Edits to a minibinder against the Pedobacter IS110 family transposase

The target is an IS110 family transposase from Pedobacter.

Target sequence: MKRWNVILGVDVSKLTLDVSSAFRGIHLQINNNRQGFAFFMKWCKNHRLDLQSTLVVMEHTGGYEHQFCQFCESINVDYLRVSGLEIKNSMGIVRGKTDKDDSYRISKYGEQRVDELIPSPRLNQ

Starting binder sequence: MEKKVTKEELEELLKKVPESDRKIIKAFYEKNGGSKEQFQYLLAFLYAAEYAKNPEQIEKVAELIFDDNDERFLSMLKIFIKAKKKQ

The predicted pose of the binder on its target:
Amino acid sequence: MKRWNVILGVDVSKLTLDVSSAFRGIHLQINNNRQGFAFFMKWCKNHRLDLQSTLVVMEHTGGYEHQFCQFCESINVDYLRVSGLEIKNSMGIVRGKTDKDDSYRISKYGEQRVDELIPSPRLNQ
Amino acid sequence: MEKKVTKEELEELLKKVPESDRKIIKAFYEKNGGSKEQFQYLLAFLYAAEYAKNPEQIEKVAELIFDDNDERFLSMLKIFIKAKKKQ
Repeated sequence: MKRWNVILGVDVSKLTLDVSSAFRGIHLQINNNRQGFAFFMKWCKNHRLDLQSTLVVMEHTGGYEHQFCQFCESINVDYLRVSGLEIKNSMGIVRGKTDKDDSYRISKYGEQRVDELIPSPRLNQ
Repeated sequence: MEKKVTKEELEELLKKVPESDRKIIKAFYEKNGGSKEQFQYLLAFLYAAEYAKNPEQIEKVAELIFDDNDERFLSMLKIFIKAKKKQ
């Protein structure tokens, strides 16, 4: 049985997050702040995403991802931070220049590897 | 299949949160029968309430997260919101 039924790919910027599920064909852009995270929760509810079996996959961005990681920890949602180089090496160079396209690529990365992914440790462990 | 927060897990959570949050957490637990999924939405609300600038922001988050018509819980929520960000 798969550990996660939902893989969300997150493209992290200073001011925004783009969240996608390639499998479900859905996407949301939110502000990279606590108000945006409330919209993320509403979006998850509207799409009936099972957060108990969700893995959030995002790239390391040198710190901009930390707020969302802390949020995921606070609500007990597993996440995985991967290097951009690892995604690039696994997926190849992709033409698509939007944050939405990048979030889709990250979602596909996780979906293709769902059986082997291990969540990142918490930031303050 | 819906997973549950055990009483042991609830007590562990209560030790980690400010005393001001404990009453609404206990009330929510009793109301919802300990559903872990419902608890994730409560935890998201509490996270947003801690970092909100004013009660209006907390109210907006509550409206986004909770579809709830339980008047007792909603009354407790309004009291919590006013107390949380009162200067």

All structures and effects described here come from computation, and none is measured by experiment.

1. The binder's Y to T at position 41 greatly reduces predicted binding. In the parent, here the starting design, this helix 3 tyrosine lies against target M41, K45 and L51 and hydrogen bonds to the K45 backbone. The mutant cannot be placed reliably on the target, probably because threonine is too short to fill the ring's space.

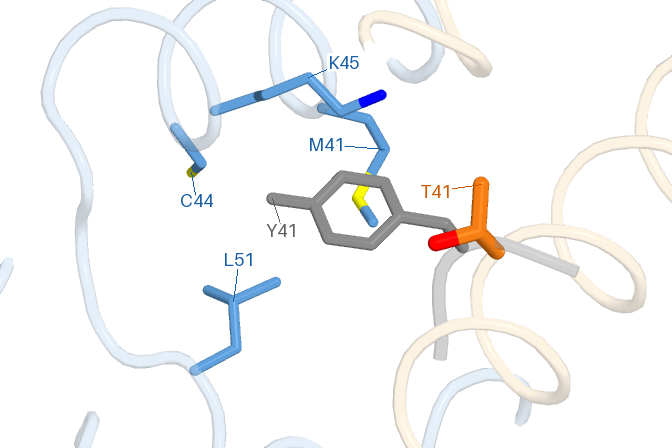
Y to T at position 41, overlaid on the parent's pose, with the old side chain gray, the new one orange and target M41, C44, K45 and L51 blue. Here and below, any dashes link polar atoms that lie close in one sampled model; the discussion ignores those that don't recur across predictions.

2. With F to P at position 66, the modelled interface deteriorates sharply. This loop phenylalanine only grazes target K45, yet the mutant has no dependable binding position. Proline may distort the backbone beside binder I65, which hydrogen bonds to that lysine.

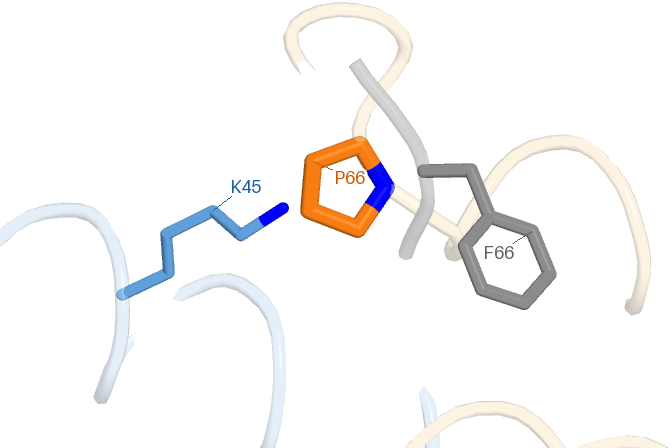
F to P at position 66, overlaid on the parent's pose near target K45.

3. A mutant with Q to V at position 40, Y to V at position 41 and L to T at position 64 is predicted to bind far more weakly. In the parent, Q40 touches target L51 and hydrogen bonds to Q52 and the backbones of I75 and N76, while binder L64 rests against target F39 and K42. The shorter replacements probably cannot reach as far, and no reliable complex emerges. Their separate effects are unknown.

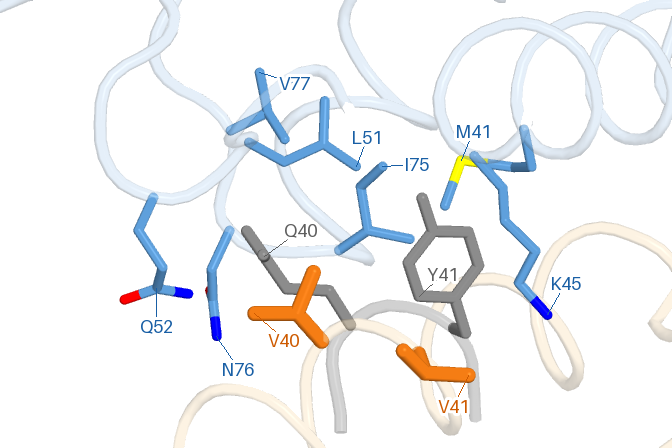
Q to V at position 40 and Y to V at position 41, overlaid on the parent's pose near target M41, K45, L51, Q52, I75 and N76.

4. Combining E to F at position 37, Q to R at position 40 and Y to F at position 41 strongly reduces predicted binding. Binder position 41 keeps a ring but loses its hydroxyl, and a longer, charged side chain replaces the hydrogen-bonding glutamine. The mutant's placement is uncertain, so keeping the ring is not enough in this combination.

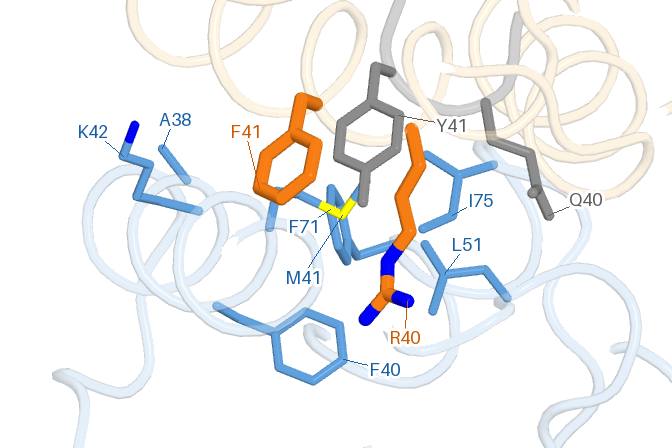
Y to F at position 41 and Q to R at position 40, overlaid on the parent's pose near target M41, L51, F71 and I75.

5. K to R at position 36 is predicted to weaken binding greatly. Both side chains are positively charged and both lie against target Q52, so the contacts do not explain the loss.

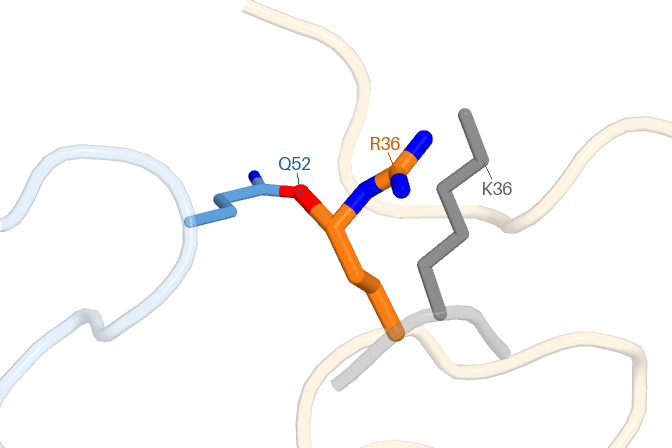
K to R at position 36, beside target Q52.

6. After Y to Q at position 51, Q to E at position 57 and D to Y at position 67, predicted binding is essentially unchanged. Binder position 51 still meets target R34, position 67 still brushes target K45, and position 57 loses a faint contact with target Q35. Binder K16 gains hydrogen bonds to target N76 and the E73 backbone, without net benefit. The starting design remains the parent.

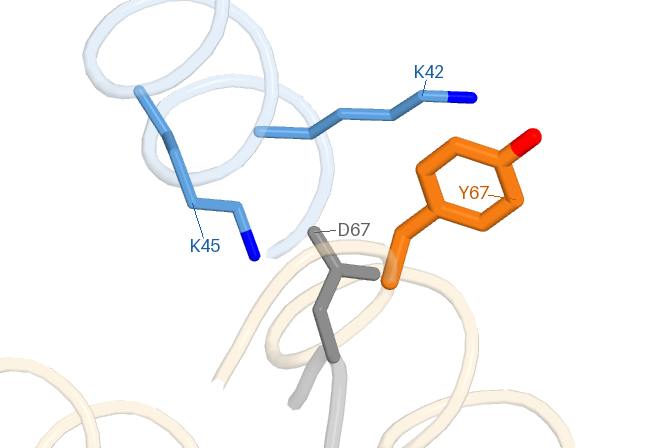
D to Y at position 67, with target K42 and K45.

7. Q to I at position 57, L to H at position 64 and D to W at position 67 make the modelled interface deteriorate severely. Of the three original residues, only L64 makes substantial contact, with target F39 and K42. A polar histidine may suit that spot poorly, but the mutant has no trustworthy placement and the edit is not tested alone.

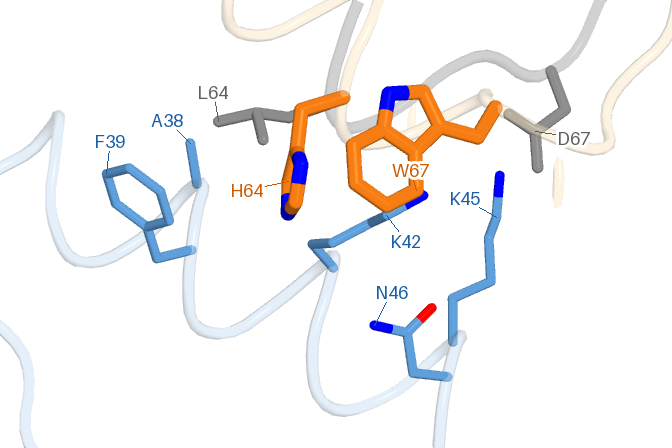
L to H at position 64 and D to W at position 67, overlaid on the parent's pose near target A38, F39, K42 and K45.

8. The mutant with K to L at position 36 is predicted to bind more weakly. Leucine keeps the contact with target Q52, while binder Y41 gains a hydrogen bond to the target M41 backbone and binder I65 reaches target A38. These gains leave the decline unexplained. Charge alone cannot account for the preference for lysine, since arginine fares worse still.

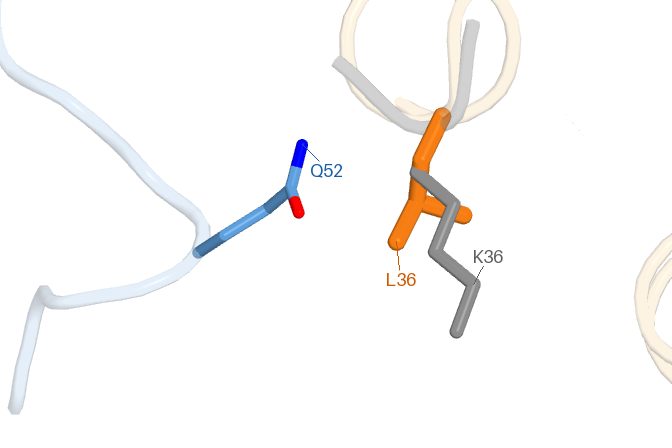
K to L at position 36, beside target Q52.

9. E to I at position 37 reduces predicted binding by a wide margin. The glutamate only skims target L49 and Q52, yet the mutant finds no convincing position. A branched, nonpolar residue may be unfavorable in this part of helix 3, though the contacts offer no clear cause.

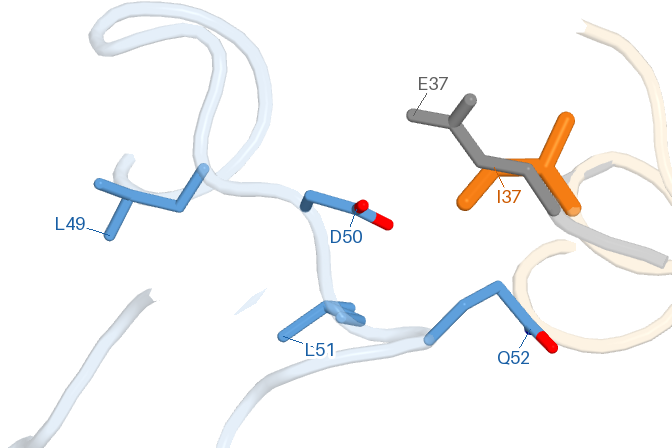
E to I at position 37, with target L49, D50, L51 and Q52.

10. Together, E to N at position 37, Y to G at position 41 and Y to F at position 47 are predicted to weaken binding drastically. Glycine removes the whole side chain that meets target M41, K45 and L51, and may also loosen the helix. Binder Y47 lies against target R34, F71 and S74, but without a reliable complex the effect of phenylalanine there cannot be judged.

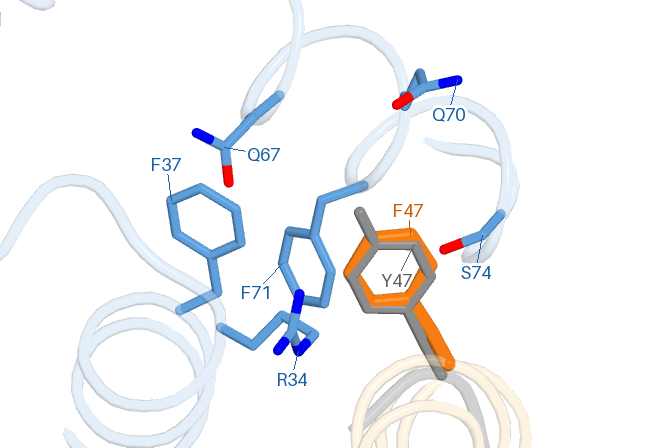
Y to F at position 47, with target R34, F37, Q70, F71 and S74.

11. With Q to R at position 40, Y to E at position 41 and I to L at position 65, predicted binding is heavily reduced. In the parent's arrangement, glutamate would bring a charge toward nonpolar target M41 and L51, and leucine would reshape a second contact with that methionine. Any of the three edits could contribute, and the mutant's position is unresolved.

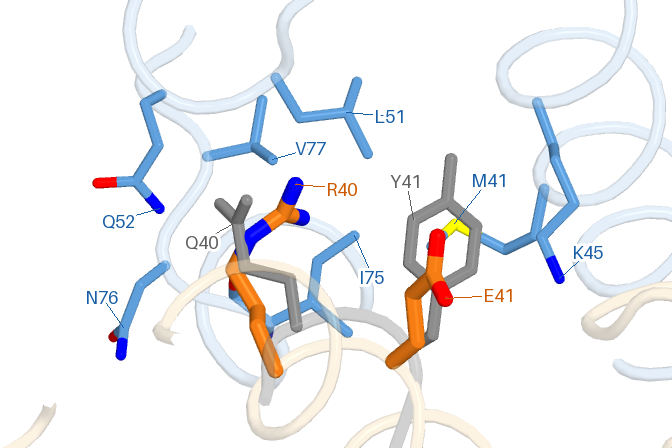
Q to R at position 40 and Y to E at position 41, overlaid on the parent's pose near target M41, K45, L51, Q52 and I75.

12. Q to T at position 57 reduces predicted binding. Both residues make only glancing contact with target Q35. Elsewhere, target R34 gains a salt bridge with binder E50 and a hydrogen bond with the binder Y47 backbone, while binder K16 comes close to target R122. Repulsion between those two positive charges, or threonine's poorer fit in a helix, may outweigh the gains.

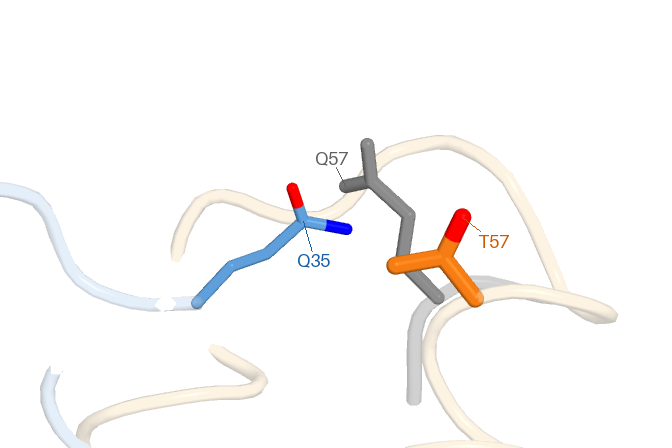
Q to T at position 57, beside target Q35.

13. A mutant carrying E to L at position 37, L to W at position 64 and I to T at position 65 is predicted to bind much more weakly. The parent's L64 and I65 present medium-sized nonpolar side chains to target F39, M41 and K42. Tryptophan may crowd this surface and threonine may cover it poorly, but the placement is unreliable and losing binder E37 could also matter.

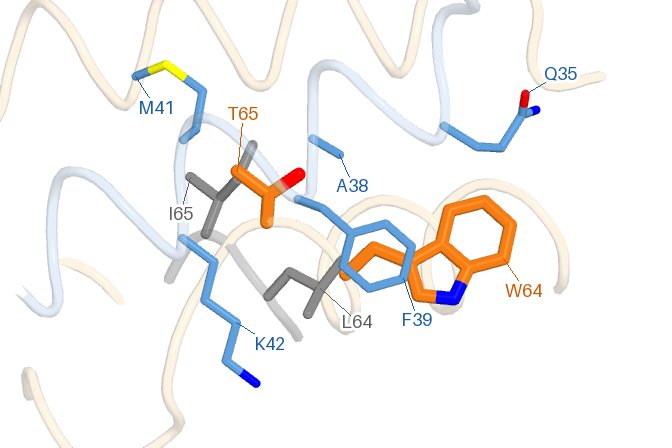
L to W at position 64 and I to T at position 65, with target A38, F39, M41 and K42.

14. Under E to D at position 37, Y to N at position 47 and F to L at position 66, the modelled interface deteriorates greatly. Asparagine removes the ring that covers target R34, F71 and S74, a plausible reason that no credible complex forms. The other two positions are also sensitive to single edits, so the cause stays open.

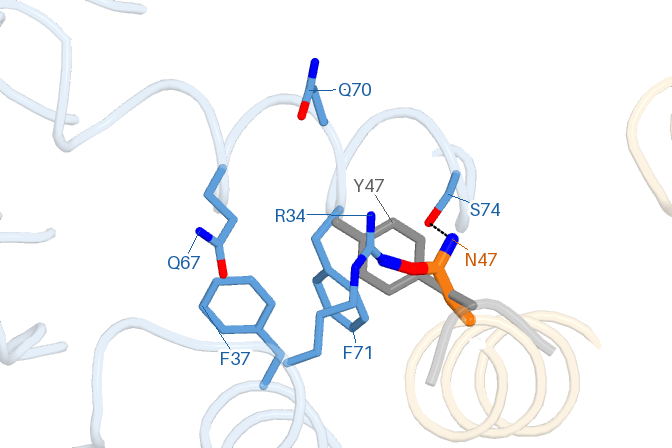
Y to N at position 47, with target R34, F37, Q70, F71 and S74.

15. With V to N at position 17, Y to F at position 47 and Y to E at position 51, predicted binding is improved. Binder F47 keeps the tyrosine's partners, adds target F37 and Q70, and hydrogen bonds through its backbone to target R34. The new E51 and the binder's existing E50 both form salt bridges with that arginine, while position 17 has no lasting target contact before or after. Charge pairing beside a well-seated ring probably helps, although no edit is isolated. All three are carried forward in the new parent.

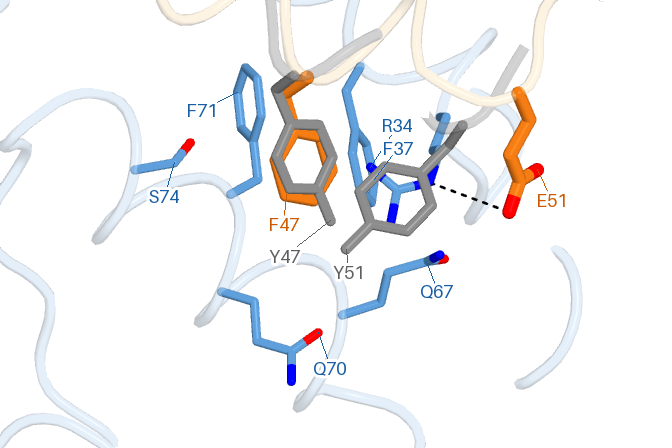
Y to F at position 47 and Y to E at position 51, with target R34, F37, Q70, F71 and S74.

16. A to E at position 52 is predicted to strengthen binding. Neither residue makes steady contact with the target, so direct contacts do not explain the gain. Extra negative charge next to binder E50 and E51 might favor the approach to target R34, or glutamate might suit the loop better. This mutant becomes the parent.

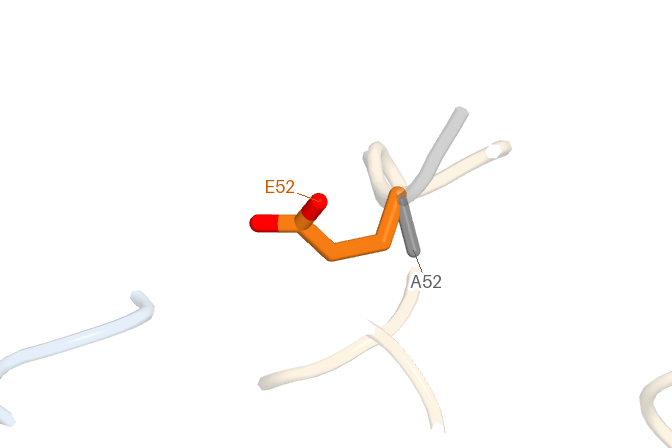
A to E at position 52, with no target residue near enough to be drawn.

17. With Q to L at position 40, the mutant is predicted to bind more weakly. The parent's glutamine touches target L51 and hydrogen bonds to the I75 backbone. Leucine lies against both residues but cannot make that bond, which suggests that nonpolar contact does not fully replace it.

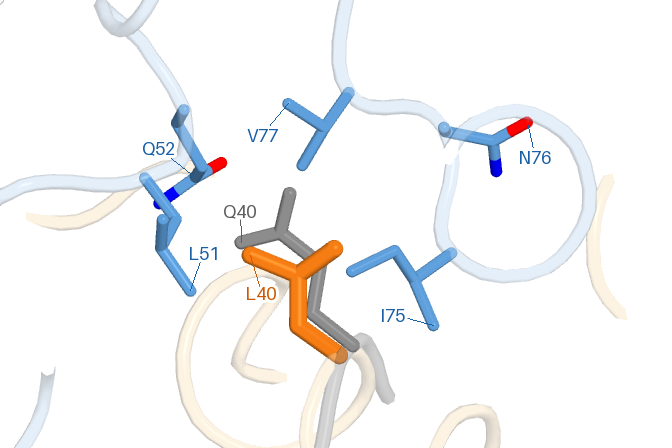
Q to L at position 40, with target L51, Q52, I75, N76 and V77.

18. Y to T at position 41, now made in the current parent, again reduces predicted binding greatly. Where tyrosine spans target M41, K45 and L51, threonine only brushes the methionine, and binder L64 also loses contact with target A38. This supports the inference that the site needs a large side chain.

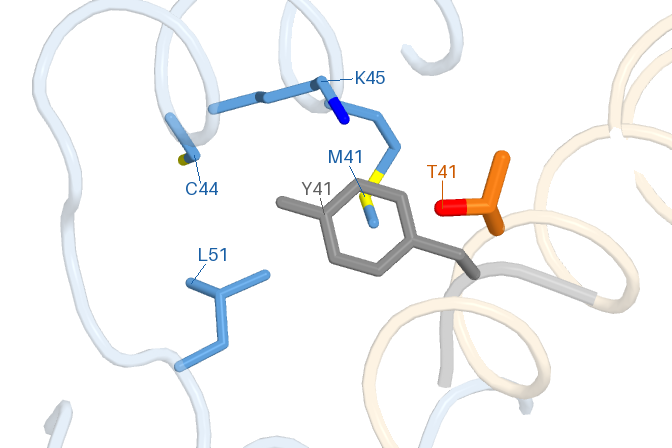
Y to T at position 41, with target M41, C44, K45 and L51.

19. Q to N at position 40, L to R at position 43 and F to Y at position 47 are together predicted to weaken binding severely. Binder N40 keeps the hydrogen bond to the target I75 backbone and adds one to N76, but no longer reaches L51. Binder R43 meets target S74 and puts a charged side chain against nonpolar I75. Binder Y47 keeps all of phenylalanine's contacts, while E50 stops resting against target R34. The edits at positions 40 and 43 look the likelier causes, though none is isolated.

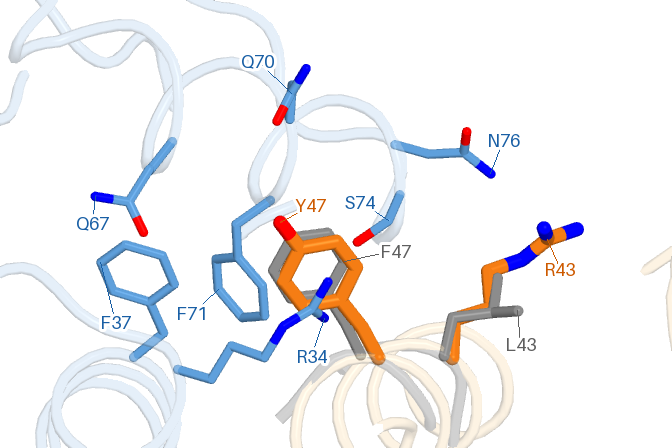
F to Y at position 47 and L to R at position 43, with target R34, F37, Q70, F71, S74 and N76.

The best design overall is mutant 16, which carries V to N at position 17, Y to F at position 47, Y to E at position 51 and A to E at position 52. It is predicted to bind far more tightly than the starting design, and its interface is modelled with confidence.

Final binder sequence: MEKKVTKEELEELLKKNPESDRKIIKAFYEKNGGSKEQFQYLLAFLFAAEEEKNPEQIEKVAELIFDDNDERFLSMLKIFIKAKKKQ

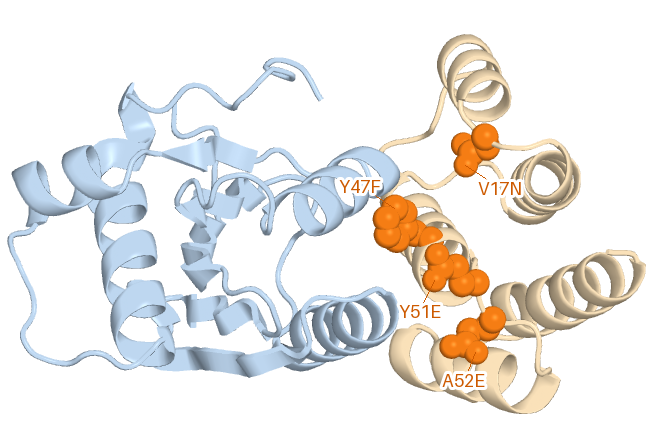
The whole final complex, with the target pale blue, the binder pale orange and the side chains that differ from the start as orange spheres.

The predictions favor a binder whose helix 3 covers the target's nonpolar surface. That means a large tyrosine at position 41 against target M41, K45 and L51, and an aromatic ring at position 47, phenylalanine in the best design, against target F37 and F71. Binder L43 meets target I75, and the small A44, never varied, meets target M41 and F71. Binder position 40 favors glutamine, which both reaches target L51 and hydrogen bonds to the I75 backbone.

Around this core, the models favor acidic binder residues at positions 50 to 52, the first two pairing with target R34, and medium-sized nonpolar residues at 64 and 65 over target A38 and F39. Target K45 is held by the backbones of binder I65 and F66 and by a salt bridge with D67. The predictions argue against shrinking binder Y41, making position 40 nonpolar or putting proline at 66. They also advise care with binder K36, E37 and Q57, where every single edit tried reduces predicted binding despite sparse contact with the target.